Client: The target is a T9SS type A sorting domain-containing protein: MRHLLVLFAIFTLSTGAWADPTALPFPVSVGGQQAAMTEQSTNIAYIANPVSSGAAMAVKDVKGQIIVNIFPGDDKGNAKPGAQPFILLFDAGSTKNLSDNMQGKSLPAGWYLANVVGGGNTSRIAFQVK

The starting nanobody, numbered sequentially, is: QVQLVESGGGLVQAGGSLRLSCAASRSTFIILLMGWYRQAPGKQRELVADINIKGSTDYADSVKGRFTIARDNAKNTAYLQMNSLKPEDTAVYYCNAVRLSGGPEELWGQGTQVTVSS

Folding the sequences together gives this model.
């Protein structure tokens, strides 16, 4: 059982230790960009720059099949209430384009929250489609 | 609340067979992936096999050719046929499922003990 602990650093004015970003259970990239935690992260890593609707997703350090639920959302990691996700299915040893989702639709421009499930763990990422 | 109901574990002699079952209770959810992980004492949990909603499968190298995973999408049930069992297969086997949802995507079973004696 993986325990995903987000540890807030103790904040001080002059010597504050901030919460170290929690590493994802496994690395995820979109459009060649590695998702990374920010200081404001609460378990969600960000792709730094917008990606095309045909960008490829890849994972590392995980075996088996990858399931991705991609929810429309905002730049703060909030999914749009009631939205149906776009779904990707692919083998961890390969990549999958966002446009090759089960719905067969290009992702509209905007922010997305993706729950990337593989190997019994979930890497949560946010990204923007241009 | 959705739960995974596991069955089929037990004690078996080396070379024998067991069949594990895993059913998602209250199966109103779409289950995108089902599979088994196993954990032996003092070892890390490892993937054994999984099968997605389209029927695509993956297996750990150590079980290829001996184990077969299948699923019944109408029943949200997966089956693991374990043949030619070895003492090295002794572990607790956990069913895992990934559902289509806006909340927690992963479901885990309680685990079932498989013991293979020589």
């Amino acid at each position: 059982m993986r325990h995903l602990l987000v540890l807030f650093a103790i904040f001080t004015l002059s010597t504050g230790a901030w919460a170290d970003p929690t590493a994802l259970p496994f690395p995820v990239s979109v459009g060649g960009q590695q998702a990374a935690m920010t200081e404001q992260s609460t378990n969600i890593a960000y792709i730094a720059n917008p990606v095309s609707s045909g960008a490829a997703m890849a994972v590392k350090d995980v075996k088996g099949q990858i399931i991705v639920n991609i929810f429309p959302g905002d730049d703060k990691g909030n999914a749009k209430p009631g939205a149906q996700p776009f779904i990707l299915l692919f083998d961890a040893g390969s990549t999958k384009n966002l446009s090759d989702n089960m719905q067969g639709k290009s992702l509209p421009a905007g922010w997305y929250l993706a729950n990337v499930v593989g190997g019994g763990n979930t890497s949560r990422i946010a990204f923007q489609v241009k | 609340q959705v739960q995974l109901v596991e069955s089929g574990g037990g004690l078996v002699q080396a070379g024998g067979s067991l069949r594990l079952s895993c059913a998602a209770s209250r199966s109103t959810f779409i289950i995108l992936l089902m599979g088994w992980y196993r954990q032996a004492p003092g070892k890390q949990r490892e993937l054994v096999a999984d099968i997605n909603i389209k029927g695509s499968t993956d297996y750990a190298d150590s079980v290829k050719g001996r184990f077969t995973i299948a699923r019944d999408n109408a029943k949200n049930t997966a089956y693991l046929q374990m043949n030619s069992l070895k003492p090295e297969d002794t572990a607790v086997y956990y069913c895992n499922a990934v559902r289509l949802s806006g909340g927690p995507e992963e479901l885990w079973g309680q685990g079932t003990q498989v013991t293979v004696s020589s």

Consultant: Every structure and binding verdict here comes from computed interfaces, not measurements.

Client: The first candidate has D50E and S56T in the binder's CDR2. D50 packs against and hydrogen-bonds to target Q65, which also bonds to S56's backbone. Should this be considered a predicted gain-of-binding variant?

Consultant: No, it loses much of its predicted binding, and no reliable pose emerges. A longer acid or a branched threonine may crowd Q65, but their effects can't be separated.

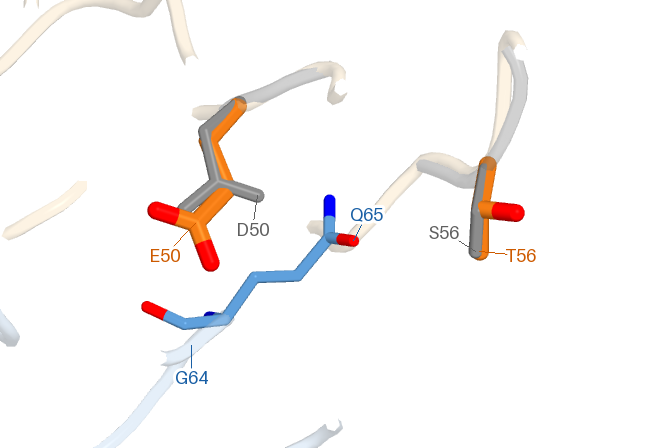
D50E and S56T overlaid on the earlier pose near target G64 and Q65, with old side chains gray, new ones orange and target residues blue. The close-ups each come from a single predicted structure, whose polar contacts are dashed; only those that persist from model to model count as bonds in the text.

Client: K54 in CDR2 rests on target L89. Does K54S leave predicted binding intact?

Consultant: No, it badly impairs modelled binding, leaving the placement uncertain. Lysine's long hydrocarbon stem can cover a leucine, and serine is probably too short.

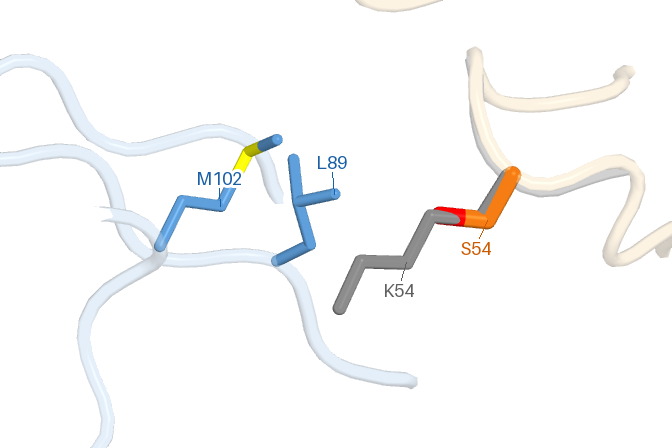
K54S overlaid on the earlier pose, beside target L89 and M102.

Client: L32 in CDR1 lies against target I67 and I87. Is L32N a predicted gain-of-affinity substitution?

Consultant: No, it sharply reduces predicted affinity, with no trustworthy pose. An amide likely sits poorly against these isoleucines, which offer it no side-chain hydrogen bonds.

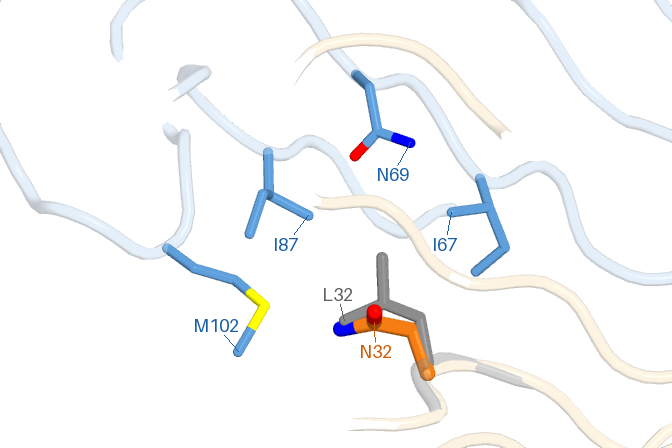
L32N overlaid on the earlier pose, among target I67, N69, I87 and M102.

Client: Next come D50N, at the Q65 contact, and E105D in CDR3, where E105 packs against and hydrogen-bonds to target N115. Is it true that they would leave predicted binding unaffected?

Consultant: No, modelled binding would drop, and the pose is doubtful. Position 50 loses its charge and position 105 some reach; either could matter.

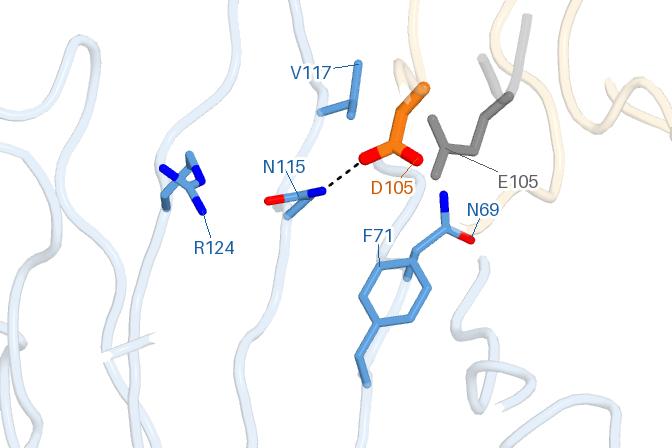
E105D near target N69, F71, N115, V117 and R124.

Client: N52 in CDR2 also touches and hydrogen-bonds to target Q65. Should N52F count as a predicted gain-of-binding variant?

Consultant: No, the predicted loss is large, and the model cannot place the binder reliably. Phenylalanine's ring can't make that bond and may be too bulky.

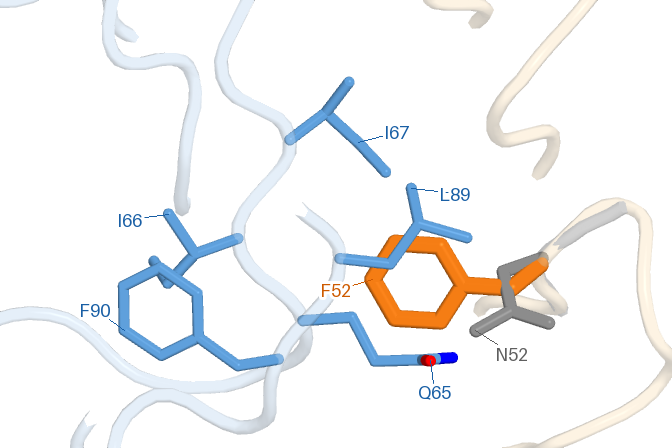
N52F overlaid on the earlier pose, near target Q65, I67 and L89.

Client: Does N52H, replacing the same Q65 partner with a polar ring, leave predicted binding intact?

Consultant: No, it severely impairs modelled binding, again without a dependable pose. Histidine can hydrogen-bond, so asparagine's size and geometry probably matter beyond its polarity.

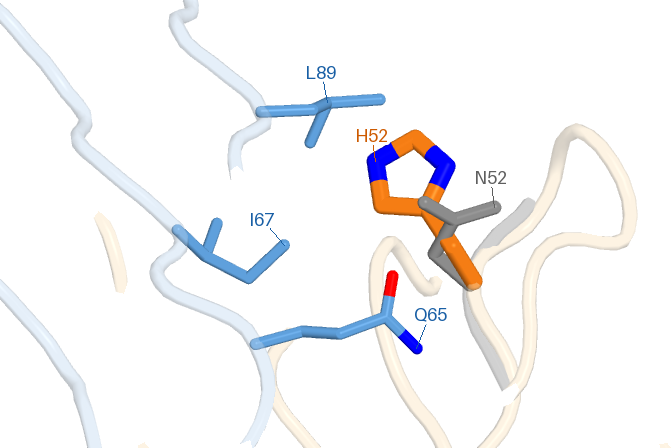
N52H overlaid on the earlier pose, near target Q65, I67 and L89.

Client: S56 bonds to target Q65 through its backbone. Is S56R a predicted gain-of-affinity substitution?

Consultant: No, predicted affinity falls steeply and the pose is unresolved. Arginine has the same backbone, so its bulk or charge presumably disturbs the loop's fit.

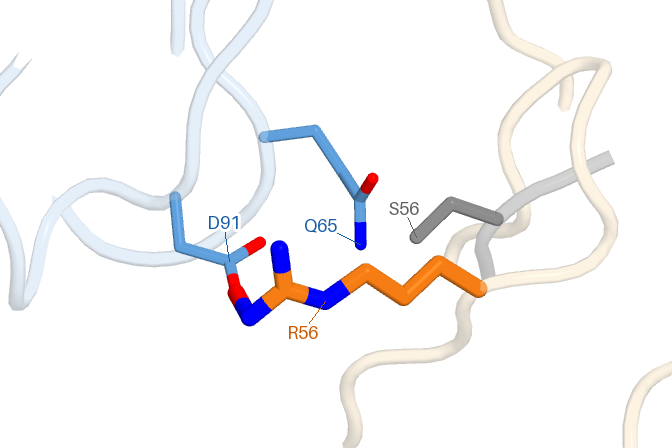
S56R near target Q65 and D91.

Client: In CDR3, L100 touches target P85 and I87, while G103 has no lasting contact. Is it true that L100V with G103D would leave predicted binding unaffected?

Consultant: No, modelled binding would rise, making this the best design so far. V100 keeps I87 but loses P85, and D103 makes no stable contact. Binder E105 now packs against and hydrogen-bonds to target N69. The loop may settle better, though neither mutation can be credited alone.

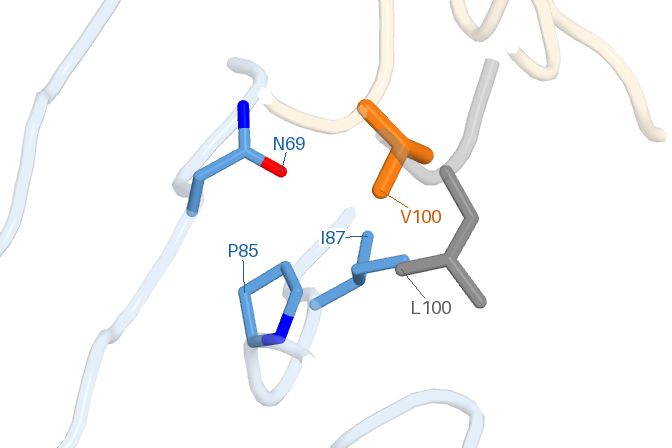
L100V beside target N69, P85 and I87.

Client: With those kept, S101 in CDR3 touches target F71. Should adding S101T be considered a predicted gain of binding?

Consultant: Yes, it gains predicted binding and becomes the best design so far. T101 has no consistent target contact, so packing there doesn't explain it. Binder D58 eases away from target G64 and from the like-charged D91, which may relieve repulsion.

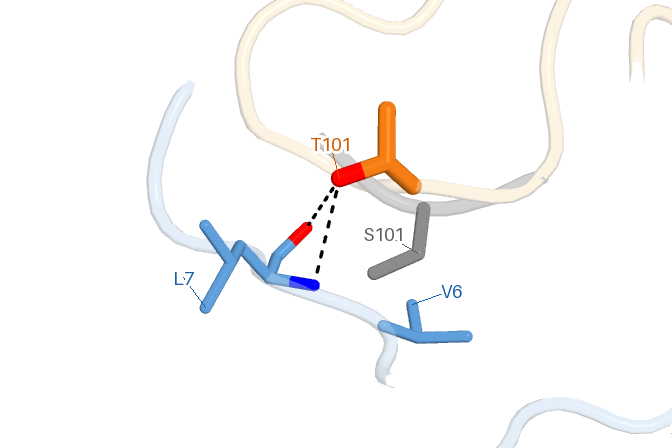
S101T, with the old binder overlaid on the new pose and target V6 and L7 drawn.

Client: On that design, D50 still packs against and hydrogen-bonds to target Q65. Does D50N alone leave predicted binding intact?

Consultant: No, it greatly impairs modelled binding, and no convincing pose remains. Asparagine is nearly the same size, which suggests the carboxylate itself matters: the amide swaps an accepting oxygen for a hydrogen-bond donor.

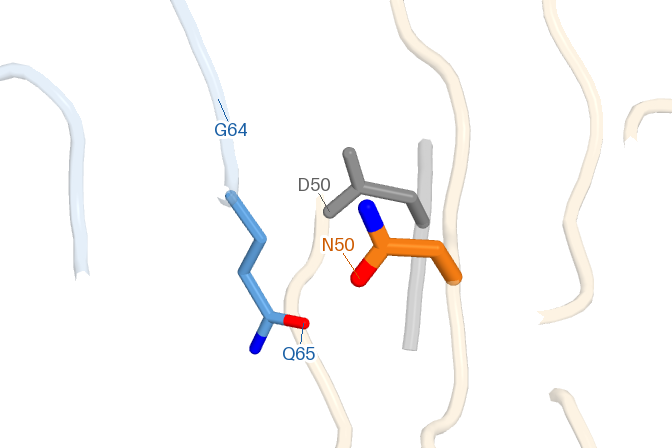
D50N beside target G64 and Q65.

Client: D58 in CDR2 now only grazes target G64 and Q65. Is D58M a predicted gain-of-affinity substitution?

Consultant: No, it reduces predicted affinity substantially. M58 packs against target G64, Q65 and D91, so added contact isn't enough. A flexible, nonpolar chain may suit that polar patch poorly.

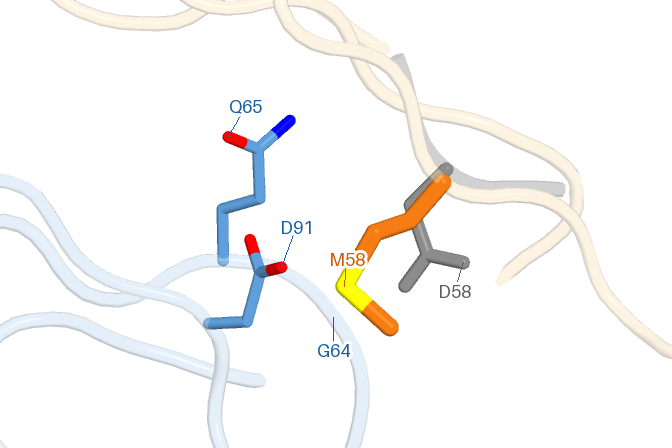
D58M beside target G64, Q65 and D91.

Client: L32 still sits on target I67 and I87. Is it true that L32T would leave predicted binding unaffected?

Consultant: Yes, essentially unaffected in the model, and L32 is retained. T32 keeps I67 but loses I87, while binder T101 picks up target P85. Threonine's methyl group may preserve packing that asparagine cannot, although asparagine is tested in a different background.

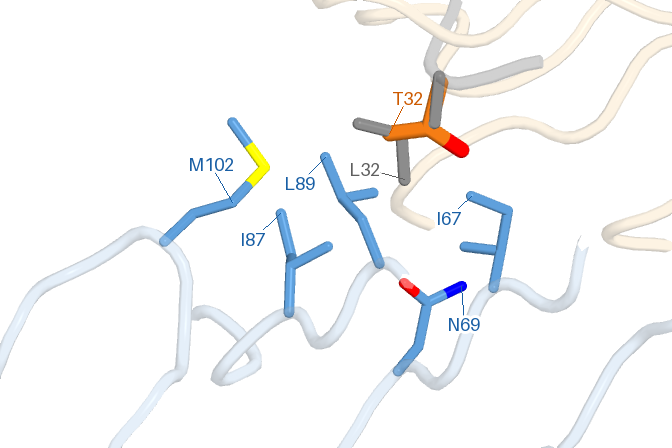
L32T among target I67, N69, I87, L89 and M102.

Client: Back at D58, with its faint contact to target G64 and Q65, should D58Y be considered a predicted gain-of-binding variant?

Consultant: Yes, it gains predicted binding and is now the best design so far. Y58 lies against target K63 and G64. Binder D50 adds contact with G64 and gives up a bond to Q65, keeping the one to its backbone, while T57 takes over S56's backbone bond to Q65. A flat ring plausibly fits over glycine and lysine's stem better than methionine does.

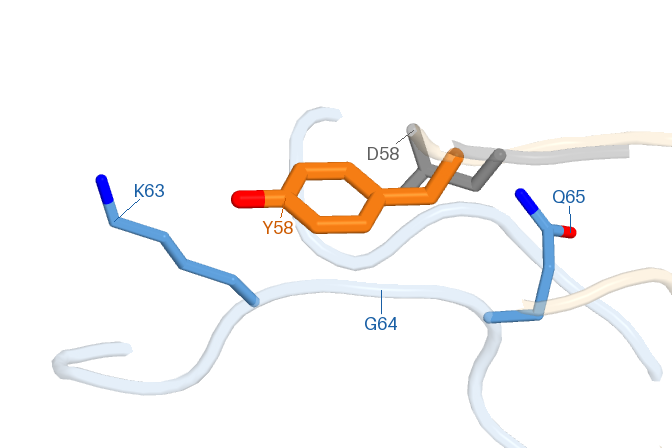
D58Y beside target K63, G64 and Q65.

Client: From there, L32 covers target I67 and I87, and Y58 covers K63 and G64. Does L32G with Y58R leave predicted binding intact?

Consultant: No, modelled binding suffers heavily and the placement is unreliable. Glycine removes a packing side chain, and arginine may repel target K63. Either could be responsible.

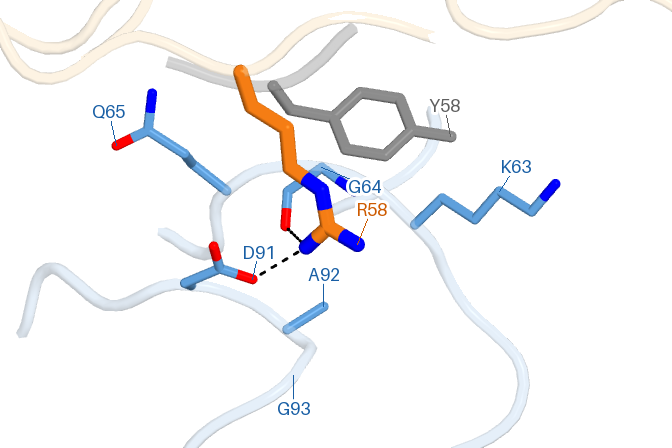
Y58R near target K63, G64, Q65 and D91.

Client: D50 touches target G64 and Q65 and bonds to Q65's backbone, while S56 just brushes Q65. Is D50E with S56N a predicted gain in affinity?

Consultant: No, it reduces predicted affinity. E50 keeps the backbone bond but loses the packing, and N56's backbone bonds to Q65 in place of T57's. Binder N52 and E105 gain packing on target L89 and N69, respectively. The pair probably shifts CDR2 into a poorer fit.

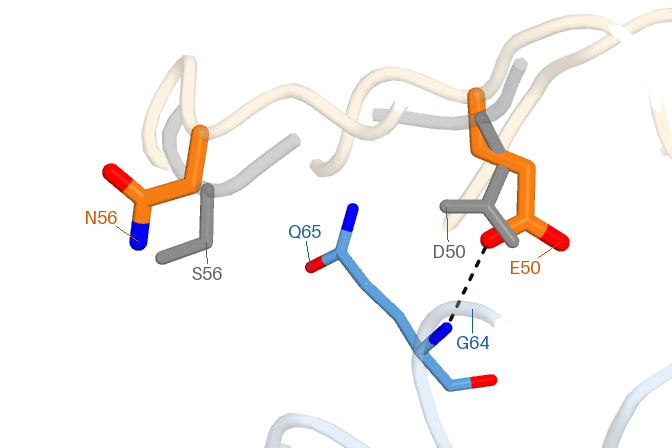
D50E and S56N beside target G64 and Q65.

Client: L33 in CDR1 contacts target Q65 and I67, and S56 skims Q65. Is it true that L33M with S56I would leave predicted binding unaffected?

Consultant: No, modelled binding would drop a long way. M33 keeps only I67, I56 scarcely reaches target Q65 and D91, and binder T57 loses its backbone bond. A looser hold on Q65 is the likely cost, from either mutation or both.

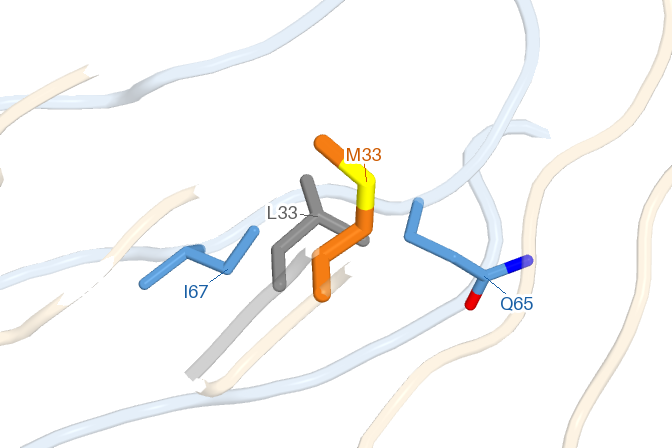
L33M beside target Q65 and I67.

Client: The next candidate pairs L32I, at the contact with target I67 and I87, with D50S, at G64 and Q65. Should it be considered a predicted gain-of-binding variant?

Consultant: No, it loses predicted binding by a wide margin. I32 trades I87 for target L89, which binder N52 also reaches. S50 hydrogen-bonds to Q65 but lacks aspartate's packing and its bond to the backbone, and S56 replaces T57 as a Q65 partner. Losing the carboxylate is a plausible cause, given D50N, but L32I may contribute.

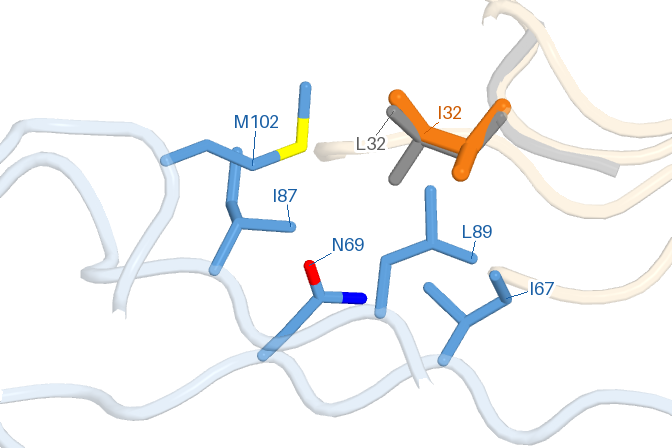
L32I among target I67, N69, I87, L89 and M102.

Client: L32 touches target I67 and I87, and L33 touches Q65 and I67. Does L32I with L33R leave predicted binding intact?

Consultant: No, it strongly impairs modelled binding. I32 again moves from I87 to L89, while R33 keeps Q65 and I67. Binder S56 bonds to Q65, and P104 reaches target N69 and V117. However, binder Y37 loses its packing on G120, V98 loses I67, and E105 loses its bond to N69. A bulky charge beside I67 may displace the interface, though the mutations aren't tested separately.

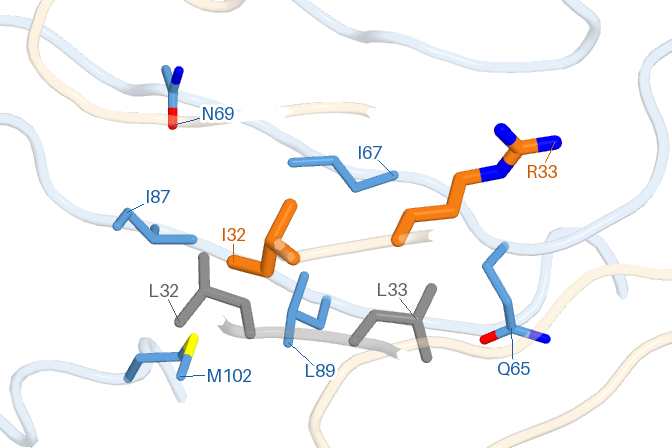
L32I and L33R near target Q65, I67, I87 and L89.

Client: Which design comes out best overall?

Consultant: The one carrying D58Y, L100V, S101T and G103D, which has a confident modelled interface and far better predicted binding than the start: QVQLVESGGGLVQAGGSLRLSCAASRSTFIILLMGWYRQAPGKQRELVADINIKGSTYYADSVKGRFTIARDNAKNTAYLQMNSLKPEDTAVYYCNAVRVTGDPEELWGQGTQVTVSS

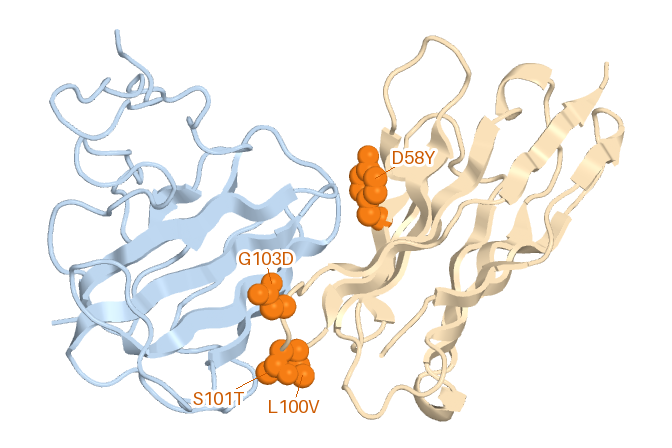
The final complex, with the target pale blue, the binder pale orange and the changed side chains as orange spheres.

Client: What does this target want from a binder?

Consultant: The predictions favor compact polar partners around target Q65, namely binder D50 and N52, with a small serine at 56 and T57's backbone nearby. Beside them, they favor tyrosine at 58 over target K63 and G64, and lysine's long stem at 54 over L89.

The target's nonpolar strand residues I67, I87 and V117 are covered by aliphatic side chains: binder L32, L33, V98 and V100, with threonine tolerated at 32. In CDR3, T101 touches target P85 in the final model, and E105 hydrogen-bonds to N69 and N115. Binder Y37, E106 and W108 meet target G120, though no mutation tests them.

The predictions argue against replacing D50, putting rings at 52, or using asparagine at 32, serine at 54, arginine at 56 or methionine at 58. Changes at 33 appear only in losing pairs, so keeping leucine is a more tentative preference. Above all, they favor preserving the close fit around Q65 over simply adding contacts.